# Substitutions in a minibinder against an Acidobacteriota DNA alkylation repair protein

The starting design was a 65-residue minibinder whose two helices, joined by a loop, lay against a helical surface of a DNA alkylation repair protein from an Acidobacteriota bacterium. All structures and outcomes here were predicted by computation, and none was checked by experiment.

Target sequence: MCFNLFDRTPHAWAKVTQWSSSKDEFVKRTAFALLWSLSVHDKRAGNEPFVQGLVLVERADDDERNFVKKAVNMALRAIGKRNRALNTAAVSVARRLAGSRNATARWVGKDALRETVGRSEETIKRPLTLSAMCCPSQTAPPTP

Starting design: MFDDDDDEEELEEEADELMREMIDLLRDQDENGDNTFDPRHQQIGERLFDVMQRLMDIEDRRRRQ

Predicted starting complex, target first:
Amino acid sequence: MCFNLFDRTPHAWAKVTQWSSSKDEFVKRTAFALLWSLSVHDKRAGNEPFVQGLVLVERADDDERNFVKKAVNMALRAIGKRNRALNTAAVSVARRLAGSRNATARWVGKDALRETVGRSEETIKRPLTLSAMCCPSQTAPPTP
Amino acid sequence: MFDDDDDEEELEEEADELMREMIDLLRDQDENGDNTFDPRHQQIGERLFDVMQRLMDIEDRRRRQ
């Protein structure tokens, strides 16, 4: 009954590490998209590979290419949503980035703090303000 | 249409399929000794990135409302 996908995730983890340092924009953002996907889908993994993923995120914090920095930021946010221990680790990374002298790192960190800190507190409380009873189209701009 | 729950489910299913395709491709390349970044890697990676962005946008809308 076990899913064969999880038996094959070591191939994906190897490529996350290998591709995350690539000079090629498409290769590098694919690494962080894989990290994001593993964060969301690999329910069996312990925390250690994601702690290593946070190391890779911090190494890439100064990449100013628009789609790379978005992929890095999204992977950081996804790791922080897995559990409390990883949330604490992701917040620590995001705070370091938010204090960086590098403008790209500051953006990555500040954006992640807004989502990661708020997400953790709202997970404890029920999100009454997000009720489906309200008309969501009034204030929902499509932009980032 | 603002049925984010249905869109989210469809996007999560697509992400799972894309990840499976990528893992299979990586396994096949490893077995053949092929280390190139294939156009299929690029195509799958681009779509996975797009799905990832859309899922995060849904989540951001929920929090703003």

In helix 1 of the binder, Ala15 touched target Trp36, Met19 met target Ser37 and Leu38, and Leu26 reached target Trp19. Loop residue Phe37 rested on target Trp19, Phe26 and Val27. Helix 2 laid Leu48, Phe49, Met52 and Met56 across a patch including target Ala33, Phe67, Ala71 and Met74, with salt bridges alongside.

Each mutant was made from, and compared with, the best design at that point, called the parent sequence.

## I23L

Binder Ile23, in helix 1, touched target Arg8, Thr9 and Ala12. Upon I23L, the complex was predicted to form more readily, and the mutant became the parent sequence. Leucine lay against target Leu5 and Arg8, and binder Arg20 also reached Leu5, while binder Met22 left target Leu34. Leucine branches farther from the backbone than isoleucine, which may have suited both the helix and the reach toward Leu5.

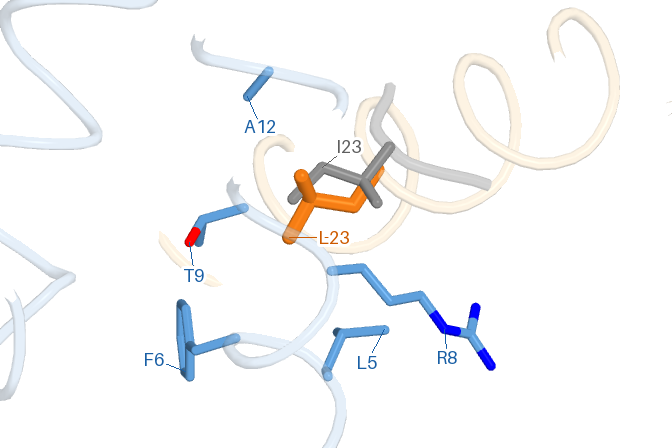
I23L beside target Leu5, Arg8, Thr9 and Ala12, with the old side chain gray, the new one orange and target residues blue. Each close-up shows one of several predicted models, with close polar atoms joined by dashes; some don't hold up in repeat predictions, and the text doesn't count them.

## E31Q

Binder Glu31, in helix 1, had no lasting contact with the target. The binder bearing E31Q performed like the parent sequence in the prediction and was not kept. Glutamine found no partner either, so the charge here probably mattered little.

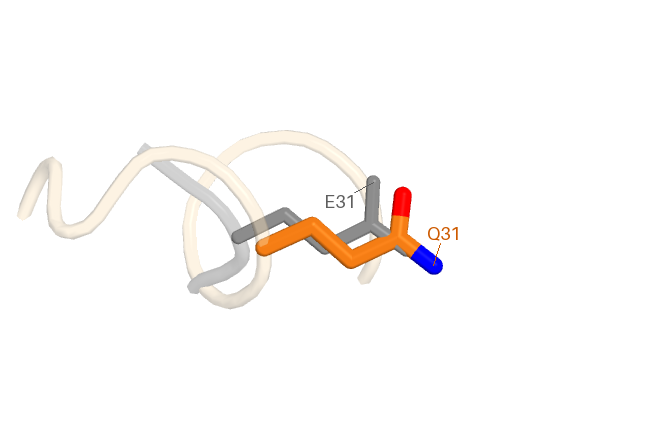
E31Q, with no target residue near enough to be drawn.

## L26Y/Q65V

Binder Leu26 sat among target His11, Ala12, Lys15 and Trp19, while the terminal Gln65 made no stable contact. The L26Y/Q65V change seemed to hurt predicted binding badly and was discarded. Tyrosine kept the same neighbors and added target Leu34; valine stayed free. Crowding by the ring was the likelier cause, although the two substitutions were not separated.

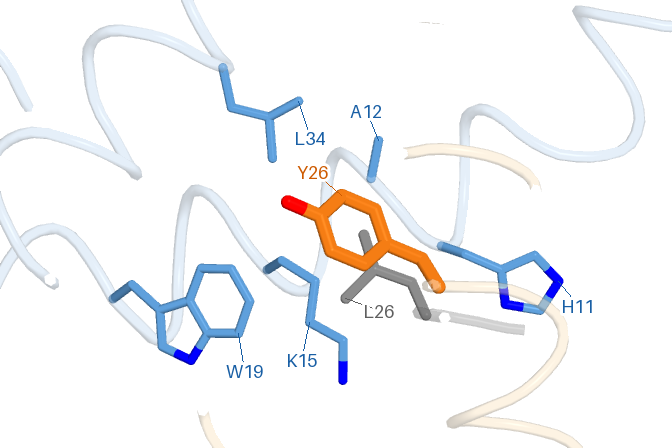
L26Y among target His11, Ala12, Lys15, Trp19 and Leu34.

## L48G

Binder Leu48, in helix 2, rested on target Ala33. Much weaker binding was computed for L48G, and the parent sequence stayed. The mutant could not be placed reliably on the target. Glycine removes the hydrophobic side chain and tends to destabilize helices, and either effect could have been responsible.

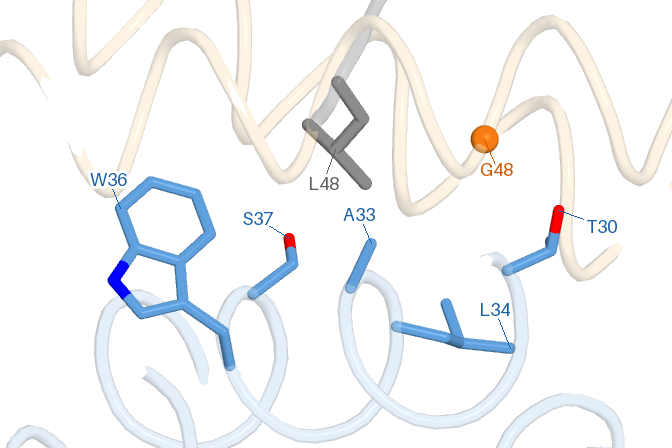
L48G overlaid on the parent's pose, near target Thr30, Ala33, Leu34, Trp36 and Ser37.

## L26W

This mutant changed only binder Leu26, the neighbor of target His11, Ala12, Lys15 and Trp19. Under L26W, the predicted affinity moved downward, and the substitution was dropped. Tryptophan gained target Leu34 but lost His11, and the hydrogen bond from binder Asn35 to target Lys15 disappeared. Together with the tyrosine mutant, this suggested that the site accommodated large rings poorly.

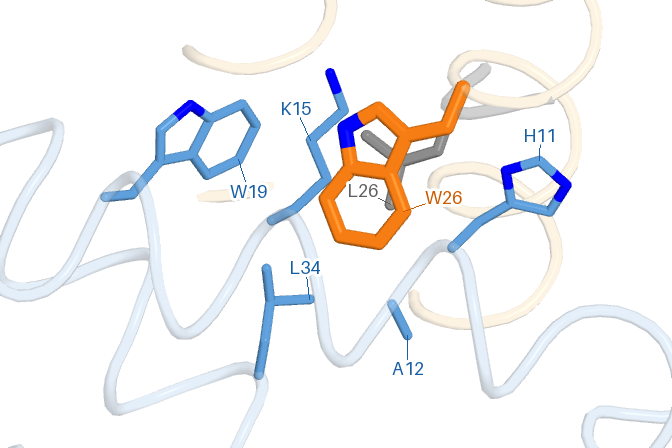
L26W with target His11, Ala12, Lys15, Trp19 and Leu34.

## R63K

Binder Arg63, near the end of helix 2, only grazed target Glu115. Upon R63K, the modelled complex formed about as readily as before, so arginine was retained. Lysine made a salt bridge with Glu115, but an ion pair at the edge of an interface competes with water and may have added little.

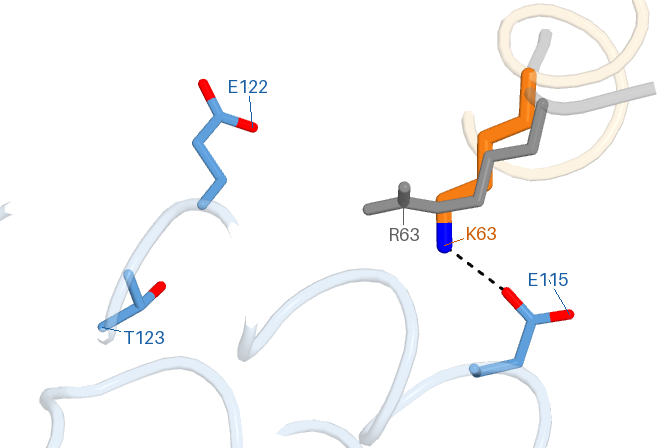
R63K near target Glu115, Glu122 and Thr123.

## F37I

Binder Phe37, in the loop, lay on target Trp19, Val27 and Thr30. The binder bearing F37I fell far short of the parent sequence in the prediction and was rejected. Isoleucine merely brushed target Trp19, Phe26 and Val27. Binder His41 also lost target Trp19, and binder Asn35 its bond to target Lys15. The shorter, branched side chain apparently could not fill the space that the ring had occupied.

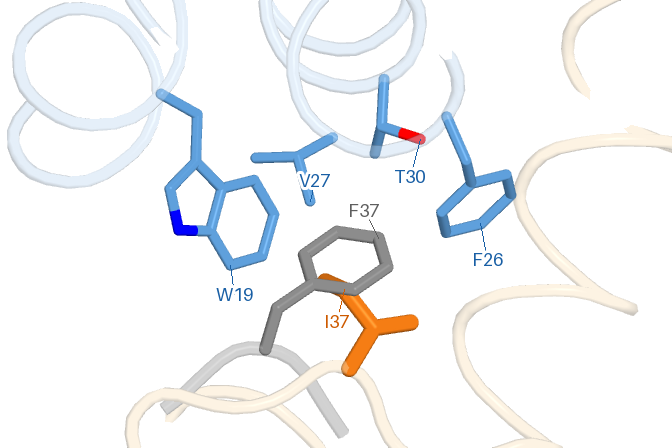
F37I facing target Trp19, Phe26, Val27 and Thr30.

## D60Q

Binder Asp60, in helix 2, formed a salt bridge with target Arg77 but also sat near the like-charged target Glu115. The D60Q change seemed to do little to predicted binding and was not adopted. Glutamine held no steady contact, so the lost attraction and the relieved repulsion may have roughly cancelled.

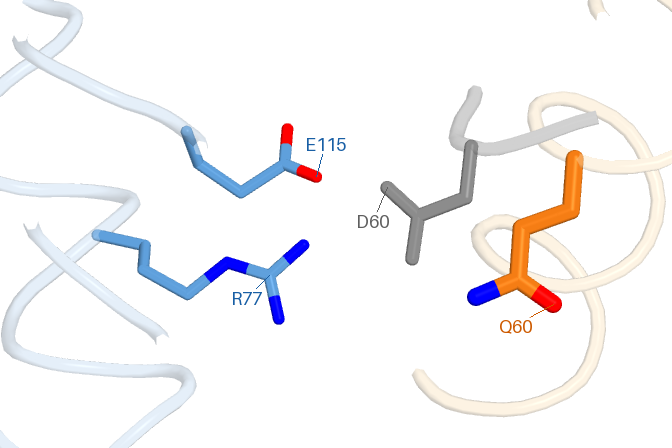
D60Q near target Arg77 and Glu115.

## G45A/R63F

In helix 2 of the binder, Gly45 lightly touched target Thr30 and Ala33, and Arg63 skimmed target Glu115. Weaker binding was computed for G45A/R63F, and neither substitution was kept. Alanine pressed on Thr30, phenylalanine scarcely met Glu115, and binder Glu46 lost target Phe26. The added methyl may have wedged the helix outward, or the ring may have suited its charged surroundings poorly; this pair could not distinguish the two.

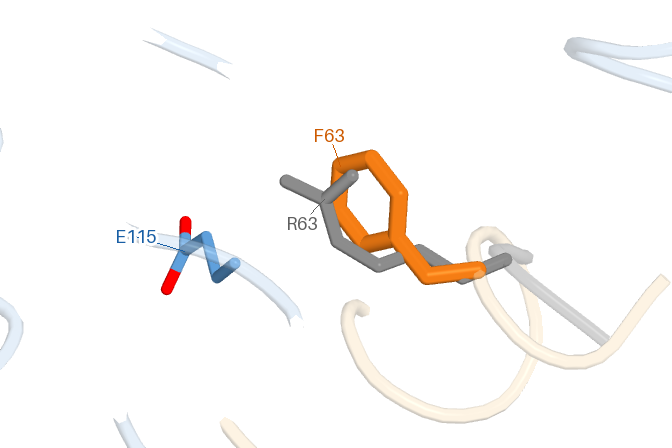
R63F near target Glu115, with the old binder overlaid on the new pose.

## L23P

Binder Leu23 lay against target Leu5 and Arg8. Under L23P, the modelled affinity declined, and leucine stayed. Proline held only Arg8, while binder Arg27 and Asp30 lost their packing on target Arg8 and His11, respectively. Proline cannot donate a backbone hydrogen bond and probably distorted helix 1, besides lacking leucine's reach.

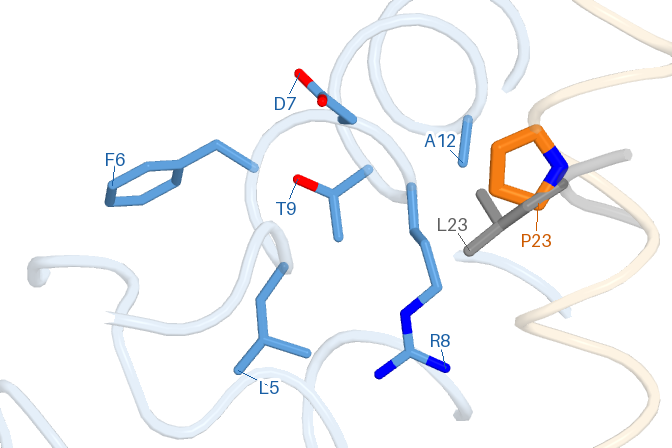
L23P beside target Leu5, Arg8, Thr9 and Ala12.

## A15D/M56I

Binder Ala15, in helix 1, touched target Trp36, and binder Met56, in helix 2, lay on target Met74 and Arg77. Upon A15D/M56I, the complex was predicted to form far less readily, and the mutant was discarded. No dependable pose emerged. A carboxylate against the tryptophan could have been costly, as could replacing flexible methionine with a stiffer, branched residue, but neither was tested alone.

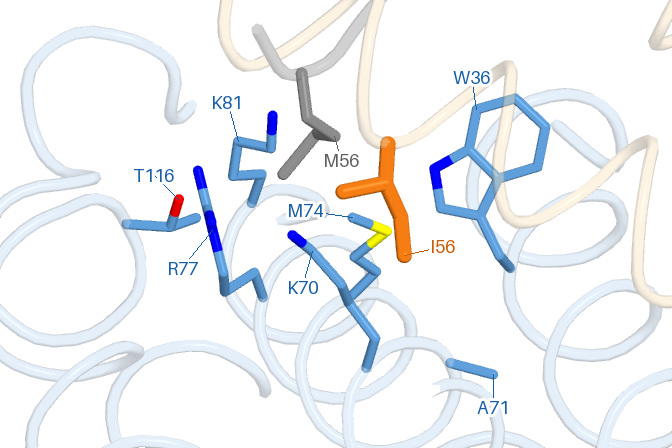
M56I overlaid on the parent's pose, near target Trp36, Met74, Arg77 and Lys81.

## Q42R

Binder Gln42, early in helix 2, leaned on target Phe26. The binder bearing Q42R was predicted to perform like the parent sequence, which remained in place. Arginine leaned on the same ring, suggesting that either long polar side chain could supply this contact.

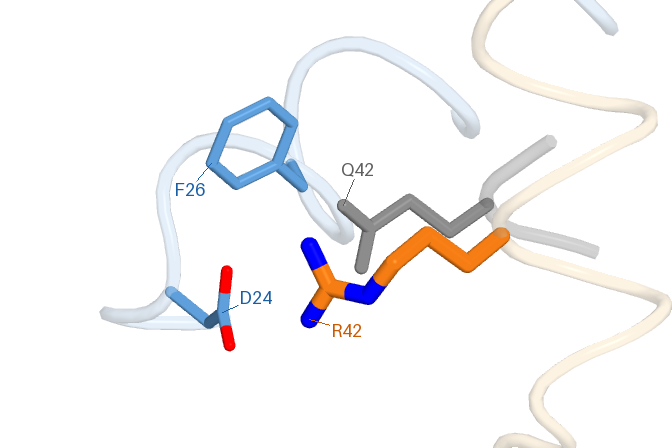
Q42R beside target Asp24 and Phe26.

## F37M/F49Y

Binder Phe37 covered target Trp19, Val27 and Thr30, and binder Phe49, in helix 2, met target Phe67, Lys70 and Ala71. The F37M/F49Y change seemed to hurt predicted binding and was not kept. Methionine preserved the loop's contacts and added target Phe26. Tyrosine exchanged Lys70 for target Arg29 and hydrogen-bonded to the backbone of Phe67. These contacts did not explain the decline, which could have come from either substitution.

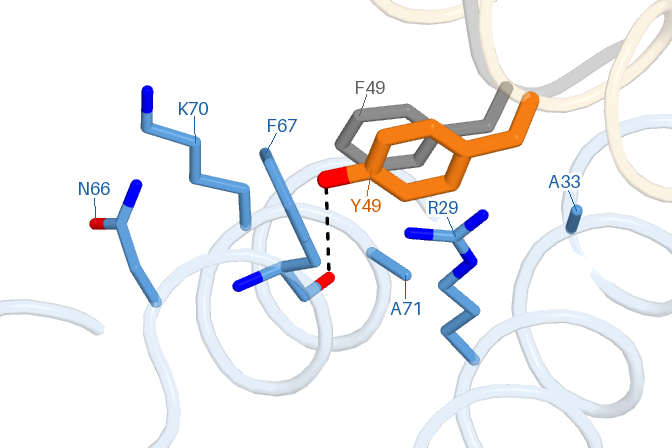
F49Y among target Arg29, Phe67, Lys70 and Ala71.

## N35S

Binder Asn35, in the loop, hydrogen-bonded to target Lys15. Essentially unaltered binding was computed for N35S, so asparagine stayed. Serine made only glancing contact with target Lys15 and Gln18. The bond thus appeared dispensable, and its loss was probably not the main problem in L26W or F37I.

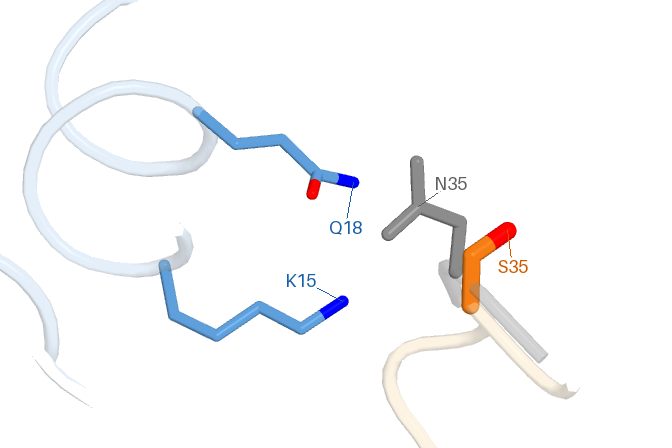
N35S near target Lys15 and Gln18.

## R20N

Binder Arg20, in helix 1, touched target Leu5, a contact that had vanished in several mutants with no predicted penalty. Under R20N, the predicted affinity moved upward, and this mutant became the parent sequence. Asparagine hydrogen-bonded to target Arg8, and binder Leu48 gained target Ser37. A neutral hydrogen-bond acceptor plausibly suited the neighborhood of Arg8 better than another positive charge.

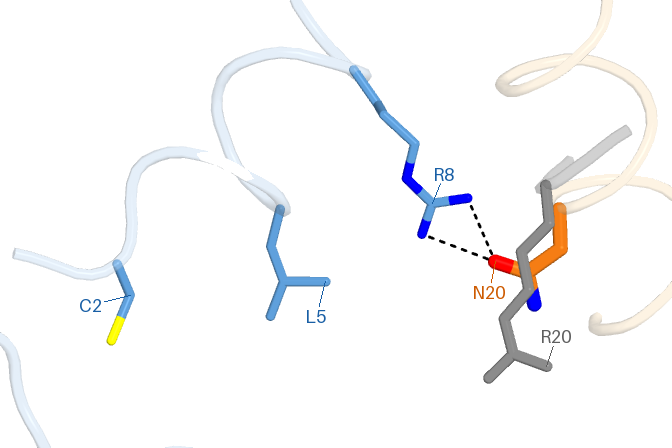
R20N near target Cys2, Leu5 and Arg8.

## R27L

Binder Arg27, in helix 1, lay against target His11. Upon R27L, the modelled complex formed much less readily, and the substitution was rejected. Leucine had no lasting contact, and the binder shifted on the target. Arginine's long side chain may have helped fix the pose through His11, so the benefit seen at position 20 did not extend to every nearby arginine.

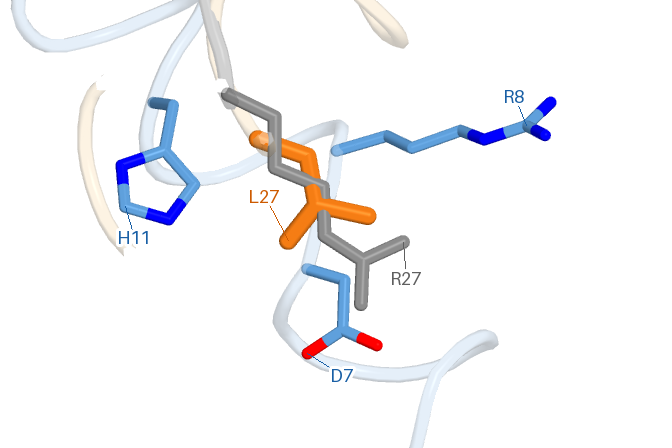
R27L near target Asp7, Arg8 and His11.

## M19F/L26I

Binder Met19 touched target Leu34, Ser37, Leu38 and His41, while binder Leu26 sat among target His11, Ala12, Lys15 and Trp19. The binder bearing M19F/L26I outperformed the parent sequence in the prediction and replaced it. Phenylalanine kept methionine's partners and added target Leu5, while isoleucine kept leucine's. The ring may have filled its hydrophobic site more fully, and isoleucine added no bulk where larger residues had fared poorly. Neither could be credited alone.

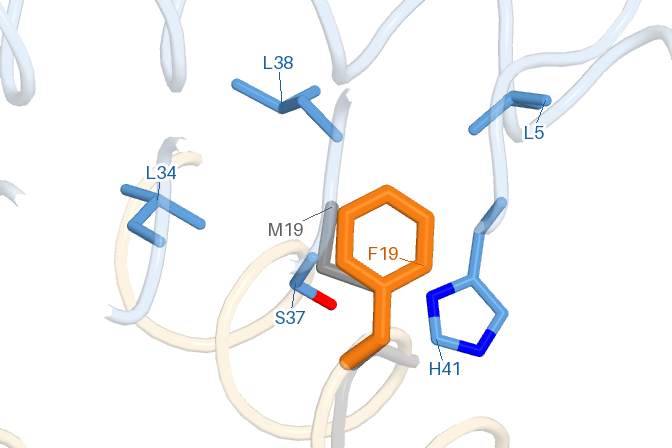
M19F among target Leu5, Leu34, Ser37, Leu38 and His41.

## D30A/N35D

Binder Asp30, in helix 1, packed against and hydrogen-bonded to target His11, while binder Asn35 by then only brushed target Lys15 and Gln18. The D30A/N35D change seemed to leave predicted binding much as it was and was not adopted. Alanine still touched His11 without the bond, and the new aspartate formed a salt bridge with Lys15 and a hydrogen bond with Gln18. Gains and losses may have balanced, or all may have been minor.

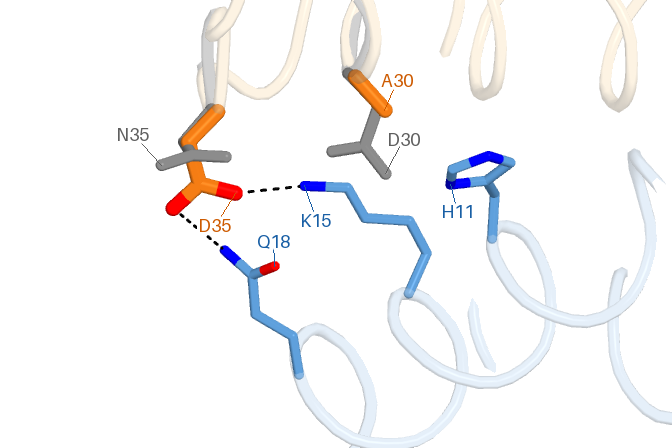
D30A and N35D near target His11, Lys15 and Gln18.

## The resulting design and the target's preferences

The best design carried M19F/R20N/I23L/L26I, all in helix 1. It was predicted to bind far better than the starting design, with a confidently modelled interface.

Final sequence: MFDDDDDEEELEEEADELFNEMLDLIRDQDENGDNTFDPRHQQIGERLFDVMQRLMDIEDRRRRQ

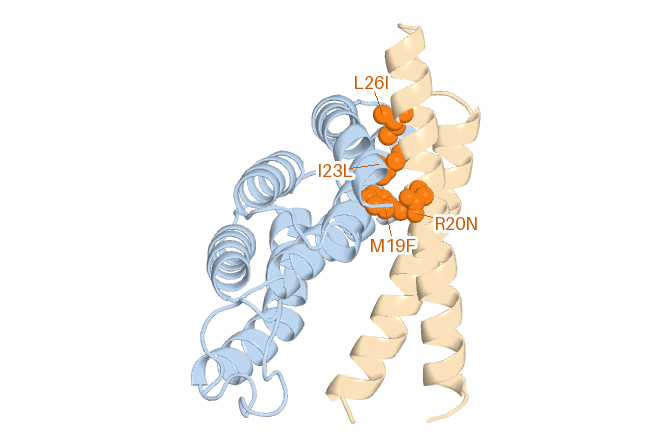
The whole final complex, with the target pale blue, the binder pale orange and side chains that differ from the start as orange spheres.

Along helix 1, the predictions favored leucine at binder position 23 and a neutral hydrogen-bond acceptor at 20, both beside target Arg8, and arginine at 27 against target His11. They also favored, as a pair, phenylalanine at 19 between target Leu5, Leu34 and Leu38 and isoleucine at 26 next to target Trp19. The loop did best with phenylalanine at 37, also on Trp19, and helix 2 with its leucine at 48 on target Ala33. Binder Ala15, Phe49, Met52, Leu55 and Met56 completed the hydrophobic surface over target Trp36, Phe67, Ala71 and Met74, though none was varied alone.

The polar substitutions tried at binder positions 31, 35, 42, 60 and 63 made little predicted difference, even when a salt bridge was gained or lost. The predictions argued against large rings at 26, isoleucine at 37, leucine at 27, proline at 23 and glycine at 48, as well as the combinations A15D/M56I, G45A/R63F and F37M/F49Y. Overall, they favored intact helices and hydrophobic side chains sized to their sites over additional contacts at the polar rim.